User: The target is a PP2C-family Ser/Thr phosphatase from Gammaproteobacteria: MIELLNCGLFSYGKDDFKENQDSILPPLKIGNGYIFAIADGVGSYKGAKLASQIAINNLSKMVLDHDIDIDSIFSTIKDEILKISDENPDLYHSATTLTFCYVNNDNVHIGHIGDTRIYVKNKNKLIQLSKDHTVHQSLLDEKIYTKKELKNIKGKNKLTTAISRIVELQYQKLCYPVSELIENNGLLNLYIMSDGAHHFWEKRPRFSIETLKNPIRFASSLQRRINKNTSIDDYSLIAVTFLPKSQLA

The starting 70-residue minibinder is: MEIEKREANQKFVESLLEKDDKGIKVSKEELEKAAEKEGLKAQIYKISDGKEFAVFTDKKGNIVFVIILK

Here is the predicted structure of the unmutated complex.
Amino acid sequence: MIELLNCGLFSYGKDDFKENQDSILPPLKIGNGYIFAIADGVGSYKGAKLASQIAINNLSKMVLDHDIDIDSIFSTIKDEILKISDENPDLYHSATTLTFCYVNNDNVHIGHIGDTRIYVKNKNKLIQLSKDHTVHQSLLDEKIYTKKELKNIKGKNKLTTAISRIVELQYQKLCYPVSELIENNGLLNLYIMSDGAHHFWEKRPRFSIETLKNPIRFASSLQRRINKNTSIDDYSLIAVTFLPKSQLA
Amino acid sequence: MEIEKREANQKFVESLLEKDDKGIKVSKEELEKAAEKEGLKAQIYKISDGKEFAVFTDKKGNIVFVIILK
Repeated sequence: MIELLNCGLFSYGKDDFKENQDSILPPLKIGNGYIFAIADGVGSYKGAKLASQIAINNLSKMVLDHDIDIDSIFSTIKDEILKISDENPDLYHSATTLTFCYVNNDNVHIGHIGDTRIYVKNKNKLIQLSKDHTVHQSLLDEKIYTKKELKNIKGKNKLTTAISRIVELQYQKLCYPVSELIENNGLLNLYIMSDGAHHFWEKRPRFSIETLKNPIRFASSLQRRINKNTSIDDYSLIAVTFLPKSQLA
Repeated sequence: MEIEKREANQKFVESLLEKDDKGIKVSKEELEKAAEKEGLKAQIYKISDGKEFAVFTDKKGNIVFVIILK
């Protein structure tokens, strides 16, 4: 039905001294579409990787008989994280972000908790679809501070929620008609970036048209940019191009 | 050192791509062996409808790159 044309992807730990706590689901066919995701394990505790793996494993095993149920996905993942921490007190602080996208011919469905981001391409720009669950974003939404004033506030990048035992589960659900997100050539280009990746994208949110057209070249160019400027965190990217059947040229 | 190894791994995987980035220059059977010579693991996953991923990982489990084969 919908066709996956191309994918560029990487996932690296910050350095060789600690484990990469990001987990990734490359595009996987499910139901009448594809699902893909990044989960960023939170903190320095030994349960961060386990939590992000639980999130990705739940999505990878999902069977979709009807429409996607984003609420059920998040509650199931949280229940499993709670179960693991019940069985082992050392895992009490296990937490993860999750940003996933399910795309079929009709809709782009997004479930999002945390500060990983999902973008769509529009011409030579990437438009962010998700909102960060951070102190910074909360202060912007409340209009307490301007963007310029927030540059000087410490701790602004701290998460306000995650999938965990400790904080309340508060996630974003989005649904866009495919027709709203496709470009004039009929292609749908989507990007998920962990914060270690979008940090560097946002410093100079431009590549050549030739690079933006090709998810593999996008991934290569962004990976090269991050490595050249020294990573600040685990860094992961999924870049995908789809061709919806209803907008075929 | 670490930066140089990550750059070398990236260059190796890029060298396997056809000029138009549609596929790889080596057979699937040769891919795993070529990756092992570079200290990488290559695994092929079927996605659907004849499409496959090659996923390249390093010794620490980092995903260096993913290539669609068809």

Where do they meet?

Reply: The binder's helix and third strand cover the target's Leu9–Asp16 stretch and its Ile216–Arg224 helix. All structures and binding effects here are computed, not measured, and may be mistaken. Each trial mutates the template, the best binder so far.

User: Binder Arg6 bridges to target Asp16, and both it and Asn62 touch target Tyr12 and Gly13. Is Arg6Leu with Asn62Arg predicted to bind worse?

Reply: Yes, far worse. No reliable pose emerges, perhaps because the polar network around that loop is disrupted.

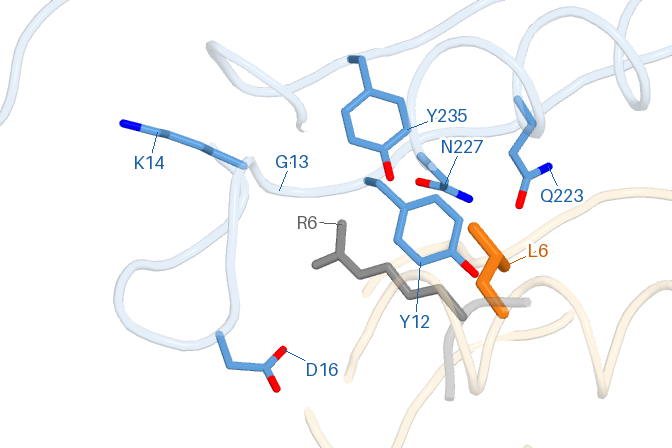
Arg6Leu overlaid on the earlier pose near Tyr12 and Asp16, with old side chains gray, new orange and target residues blue. Dashes in these pictures mark polar contacts in a single prediction; the text goes by what most predictions agree on, which may be fewer bonds.

User: Binder Glu14 pairs with target Arg224, while Leu17 grazes target Ile216. Evaluate Glu14Arg with Leu17Ala.

Reply: A far worse predicted binder, with no dependable placement. Arginine facing Arg224 may be repelled.

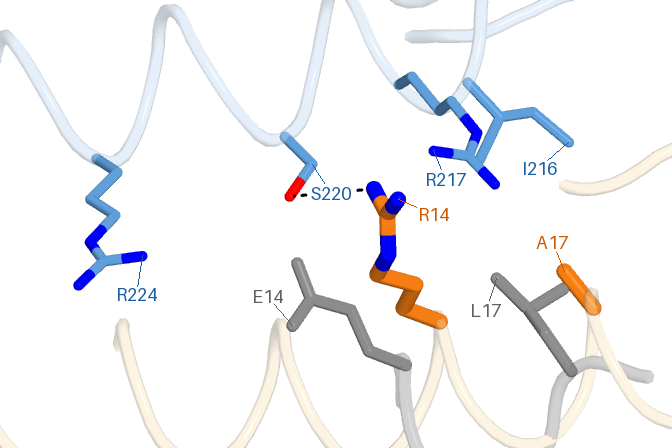
Glu14Arg and Leu17Ala near target Ile216 and Arg224.

User: Ser15Leu, Lys22Asp and Ile67Phe replace residues without steady target contacts. Stronger or weaker candidate?

Reply: Much weaker, the predictions suggest. The pose becomes uncertain, which the old contacts don't explain.

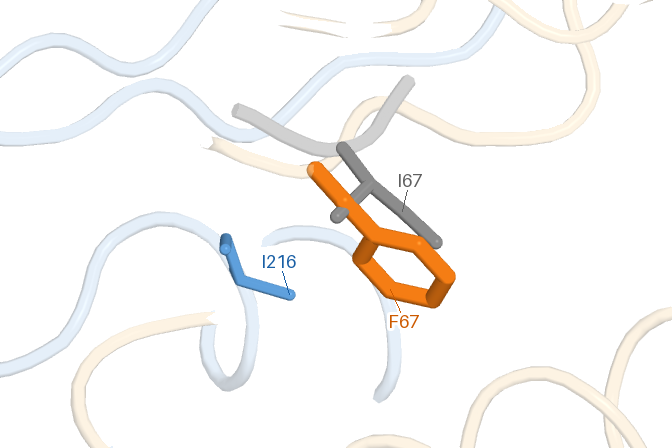
Ile67Phe near target Ile216.

User: Binder Val13 has no steady contact, and Val66 rests on target Leu9. Tighter or looser after Val13Ala with Val66Asn?

Reply: Tighter, as modelled, so this becomes the template. Asn66 keeps Leu9 and hydrogen-bonds to the backbone of target Cys7 and Leu9. Its amide plausibly satisfies exposed backbone groups, though Ala13, still without contacts, may contribute.

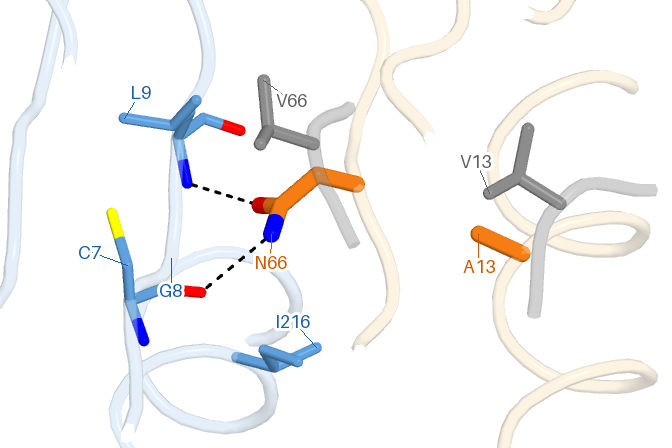
Val66Asn and Val13Ala, with target Cys7, Leu9 and Ile216.

User: Binder Arg6 holds target Tyr12, Gly13 and Tyr235; Lys51 bonds to target Glu3, Leu4 and Leu5. Is Arg6Phe with Lys51Phe an upgrade?

Reply: More of a predicted sidegrade, so the template stays. Phe51 makes little contact, but Phe6 lies against target Gln223 and Arg224, perhaps offsetting the lost polar bonds.

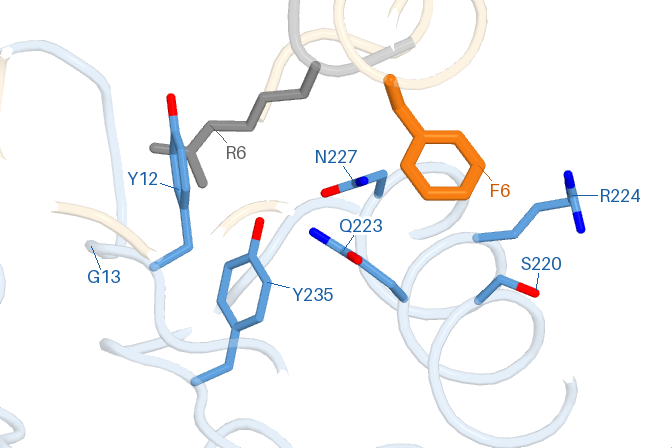
Arg6Phe among target Tyr12, Gln223 and Arg224.

User: Binder Leu17 touches target Ile216, Val64 touches target Tyr12, and Asn66 bonds to the target's backbone. Is Leu17Asp, Val64Phe and Asn66Asp expected to bind worse?

Reply: Yes, far worse, without a trustworthy pose. Aspartate cannot donate hydrogen bonds like asparagine and suits greasy neighbors poorly, though any of these mutations could be responsible.

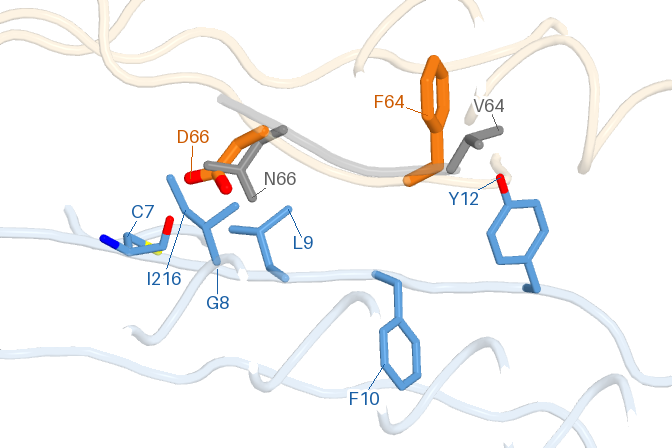
Asn66Asp and Val64Phe near target Cys7, Leu9 and Tyr12.

User: Binder Glu14 and Asp21 pair with target Arg224 and Arg217, and Val64 meets target Tyr12. Evaluate Glu14Gln, Asp21Glu and Val64Asn.

Reply: A much worse binder, by prediction. Glu21 keeps its salt bridge and Asn64 hydrogen-bonds to Tyr12, but neutral Gln14 loses the Arg224 pairing, a plausible cost.

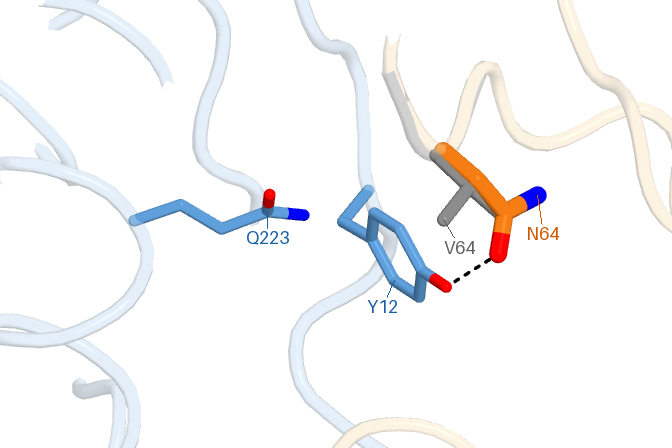
Val64Asn beside target Tyr12 and Gln223.

User: Binder Phe53 only brushes target Leu9 and Pro26. Would Phe53Met be a stronger or weaker candidate?

Reply: Stronger, the modelling says, and it is carried forward. Met53 settles against target Cys7 and Leu9, probably because a flexible chain reaches where a rigid ring cannot.

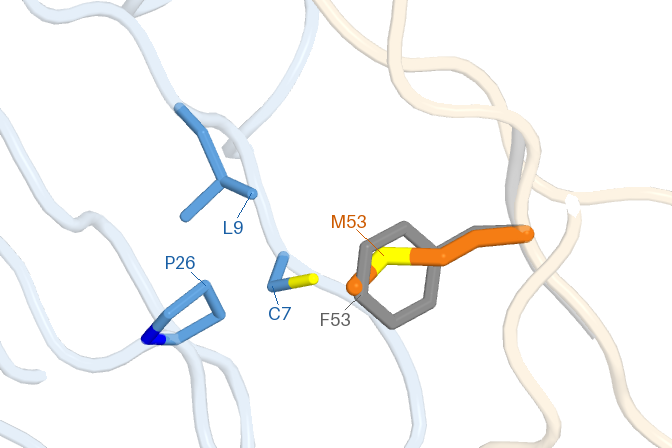
Phe53Met with target Cys7, Leu9 and Pro26.

User: Binder Met53 and Asn66 both engage target Cys7 and Leu9, while Asp58 grazes target Tyr12. Tighter or looser after Met53Leu, Asp58Gly and Asn66Met?

Reply: Far looser, as computed. Leu53 only skims target Pro26 and Pro27, Gly58 has no steady contact, and Met66 packs without the backbone hydrogen bonds. These losses may add up.

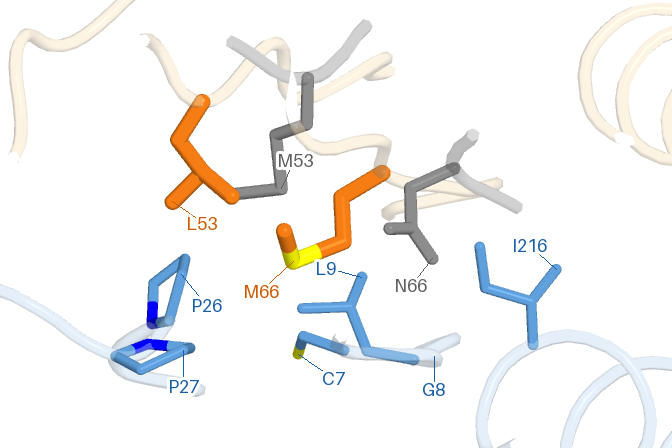
Asn66Met and Met53Leu near target Cys7, Leu9 and Pro27.

User: Binder Asn9 and Val64 contact target Tyr12, and Glu14 pairs with target Arg224. Is Asn9His, Glu14Val and Val64Ile an upgrade?

Reply: No, a predicted downgrade. Ile64 keeps valine's contacts, so the likelier costs are His9 losing the Tyr12 hydrogen bond and Val14 losing the salt bridge.

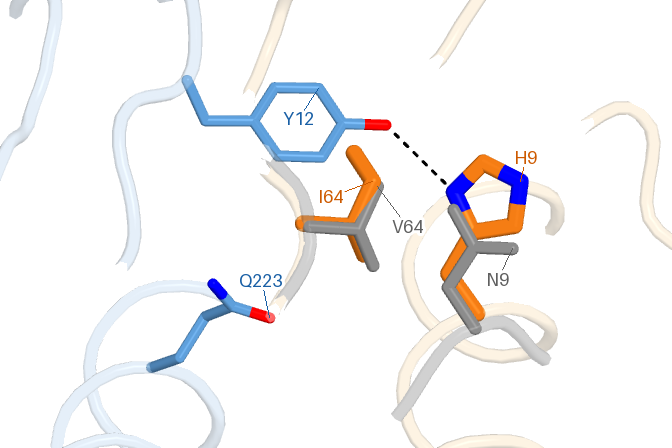
Val64Ile and Asn9His, with target Tyr12 and Gln223.

User: Binder Phe65 hardly reaches target Leu9. Is Phe65Leu predicted to bind worse than the template?

Reply: No, it is equivalent and isn't kept. Leu65 leans on target Ile216, but the ring and the new packing both seem to matter little.

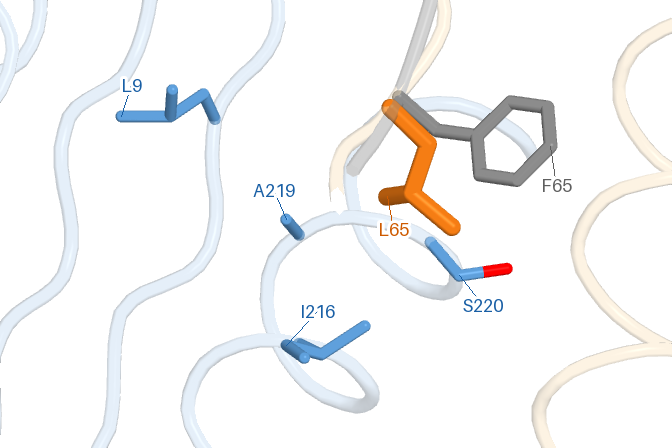
Phe65Leu near target Leu9 and Ile216.

User: Binder Asn9 and Val64 meet target Tyr12, and Gln10 hydrogen-bonds to target Ser220. Evaluate Asn9Gln, Gln10Trp and Val64Leu.

Reply: A worse predicted binder. Leu64 preserves its contacts and Trp10 covers target Ser220, Gln223 and Arg224, but positions 9 and 10 lose their hydrogen bonds. Binder Arg6 also releases target Gly13, so added bulk may unsettle the helix.

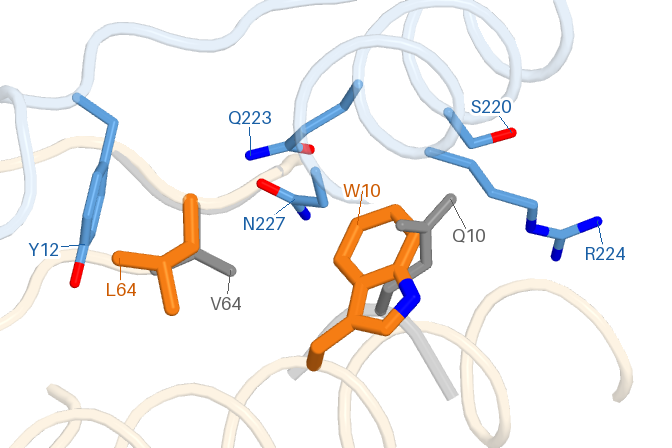
Gln10Trp and Val64Leu near target Tyr12, Ser220 and Arg224.

User: Binder Lys51 bonds to target Leu4 and Leu5, Asn62 bonds to target Gly13, and Val64 touches target Tyr12. Stronger or weaker with Lys51Leu, Asn62Val and Val64Met?

Reply: Much weaker, according to the predictions. Leu51 packs against Leu4, and Val62 and Met64 against Tyr12. The Gly13 hydrogen bond disappears, which may be the cost.

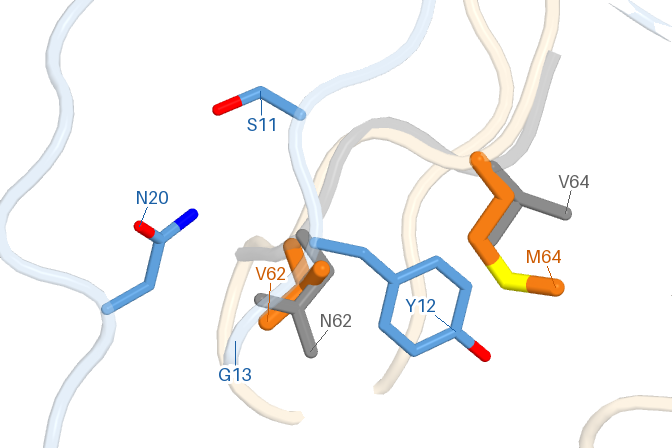
Val64Met and Asn62Val by target Tyr12 and Gly13.

User: Binder Lys51 holds the same backbone, Lys60 bridges to target Asp16, and Phe65 grazes target Leu9. Tighter or looser after Lys51Leu, Lys60Asn and Phe65Thr?

Reply: Predicted tighter, giving a new template. Leu51 meets target Leu4, Asn60 hydrogen-bonds to Asp16, and Thr65 makes little contact. Binder Arg6 regains its Asp16 salt bridge. Credit can't be divided, but the previous loss now points toward positions 62 and 64.

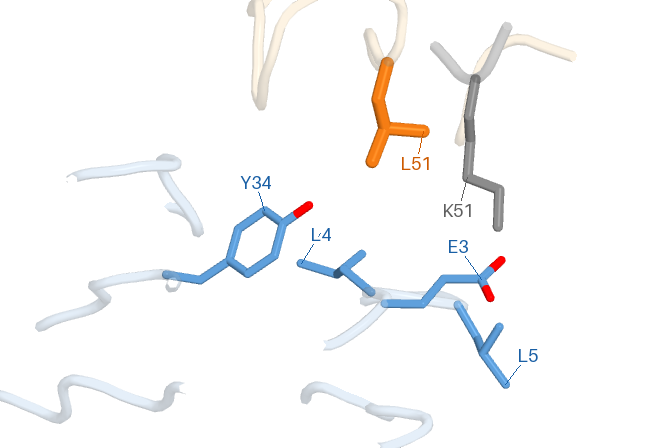
Lys51Leu beside target Leu4 and Leu5.

User: Binder Arg6 grips target Gly13, Asp16 and Tyr235, Ile67 brushes target Ile216, and Ile68 touches target Asn6. Is Arg6Thr, Ile67Leu and Ile68Tyr an upgrade?

Reply: No, a large computed downgrade, and the pose shifts. Tyr68 reaches target Cys7 and Ile216, but Thr6 and Leu67 lack steady contacts. Threonine is probably too short to replace arginine.

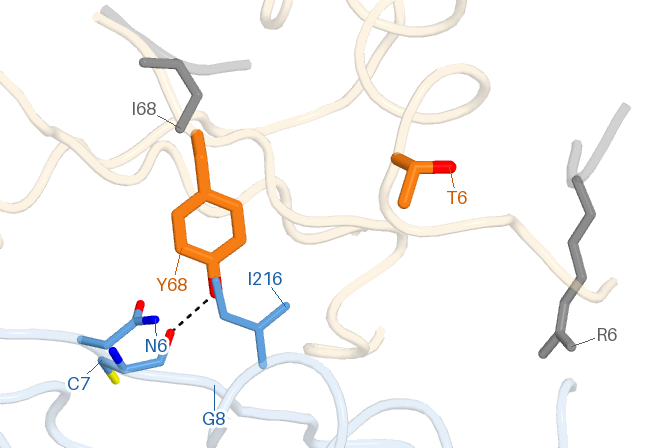
Arg6Thr and Ile68Tyr, the old binder overlaid on the new pose, with target Asn6, Cys7 and Ile216.

User: Binder Asp20 has no steady contact, Asp21 pairs with target Arg217, and Ile68 touches target Asn6. Is Asp20Asn, Asp21Glu and Ile68Leu expected to bind worse?

Reply: No, about the same, so the template stays. Glu21 adds a hydrogen bond to target Asn214, apparently worth little here; other contacts at these positions are unchanged.

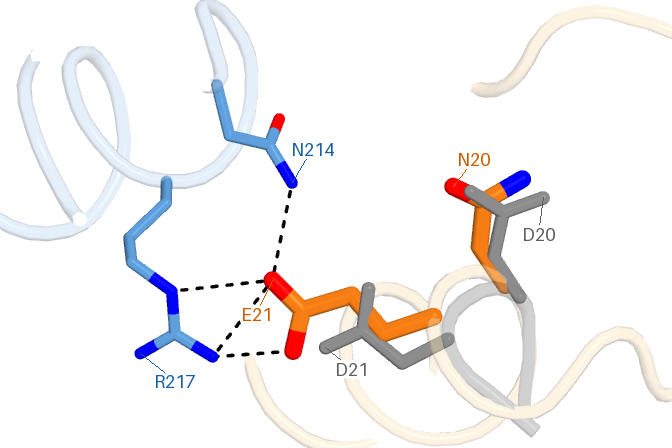
Asp21Glu and Asp20Asn near target Asn214 and Arg217.

User: Evaluate Ile68Leu alone, at that contact with target Asn6.

Reply: Predicted equivalent, and not adopted. Leucine packs there too, so either shape seems acceptable.

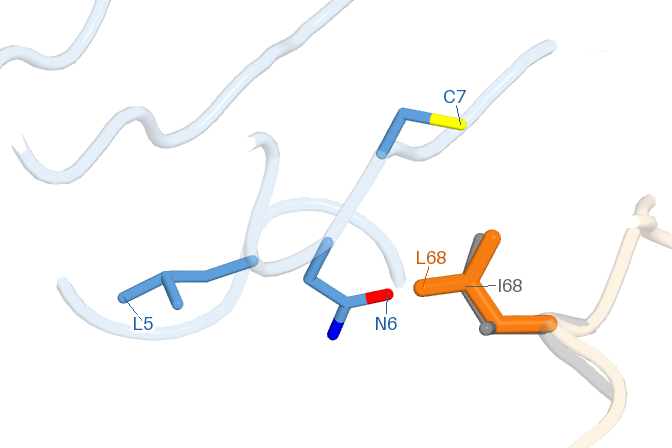
Ile68Leu beside target Asn6.

User: Binder Leu17 lies against target Ile216 and Arg217, Asp20 has no steady partner, and Asp21 pairs with Arg217. Stronger or weaker with Leu17Val, Asp20Asn and Asp21Glu?

Reply: Stronger, as modelled, and it is kept. Val17 retains both contacts, Glu21 bonds to target Asn214 and Arg217, and Asn20 now reaches target Asn6 and Ile216. The latter two mutations brought no gain alongside Ile68Leu, so the smaller valine may let them settle closer.

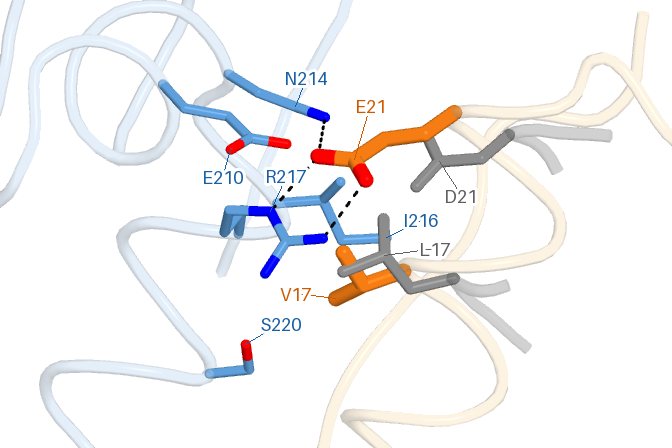
Leu17Val and Asp21Glu with target Asn214, Ile216 and Arg217.

User: Which design is best overall?

Reply: That last variant, predicted to be far better than the start, with a confidently modelled interface: MEIEKREANQKFAESLVEKNEKGIKVSKEELEKAAEKEGLKAQIYKISDGLEMAVFTDKNGNIVTNIILK

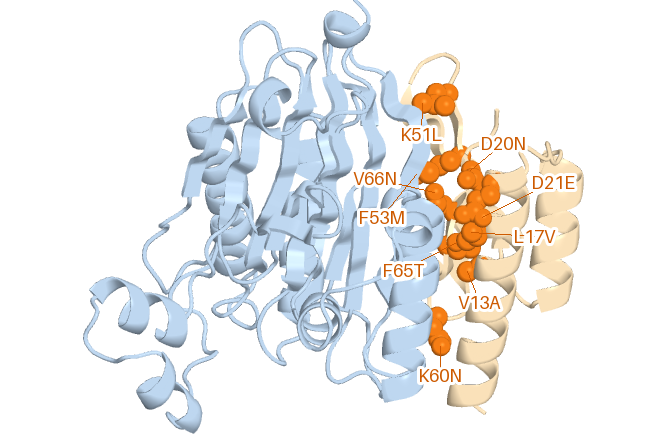
The final complex, target pale blue and binder pale orange, with mutated side chains as orange spheres.

User: What does this target want from a binder?

Reply: Along the binder's strands, the predictions favor Asn66 bonding to the target's Cys7 and Leu9 backbone, flexible Met53 against Leu9, and Asn62 and Val64 near target Tyr12. The binder's Ile63 also pairs backbones with target Ser11.

On the binder's helix, they favor Arg6 at the target's Gly13–Asp16 loop, although phenylalanine was tolerated in one pairing, and amides at 9 and 10 for hydrogen bonding. Acids at 14 and 21 complement target Arg224 and Arg217, with compact, hydrophobic Val17 against target Ile216. Binder positions 65 and 68 look more forgiving.

They disfavor removing the charge at 14, a short side chain at 6, and replacing Asn62, Val64 or Asn66. Those warnings come from combined mutations, so individual blame remains uncertain.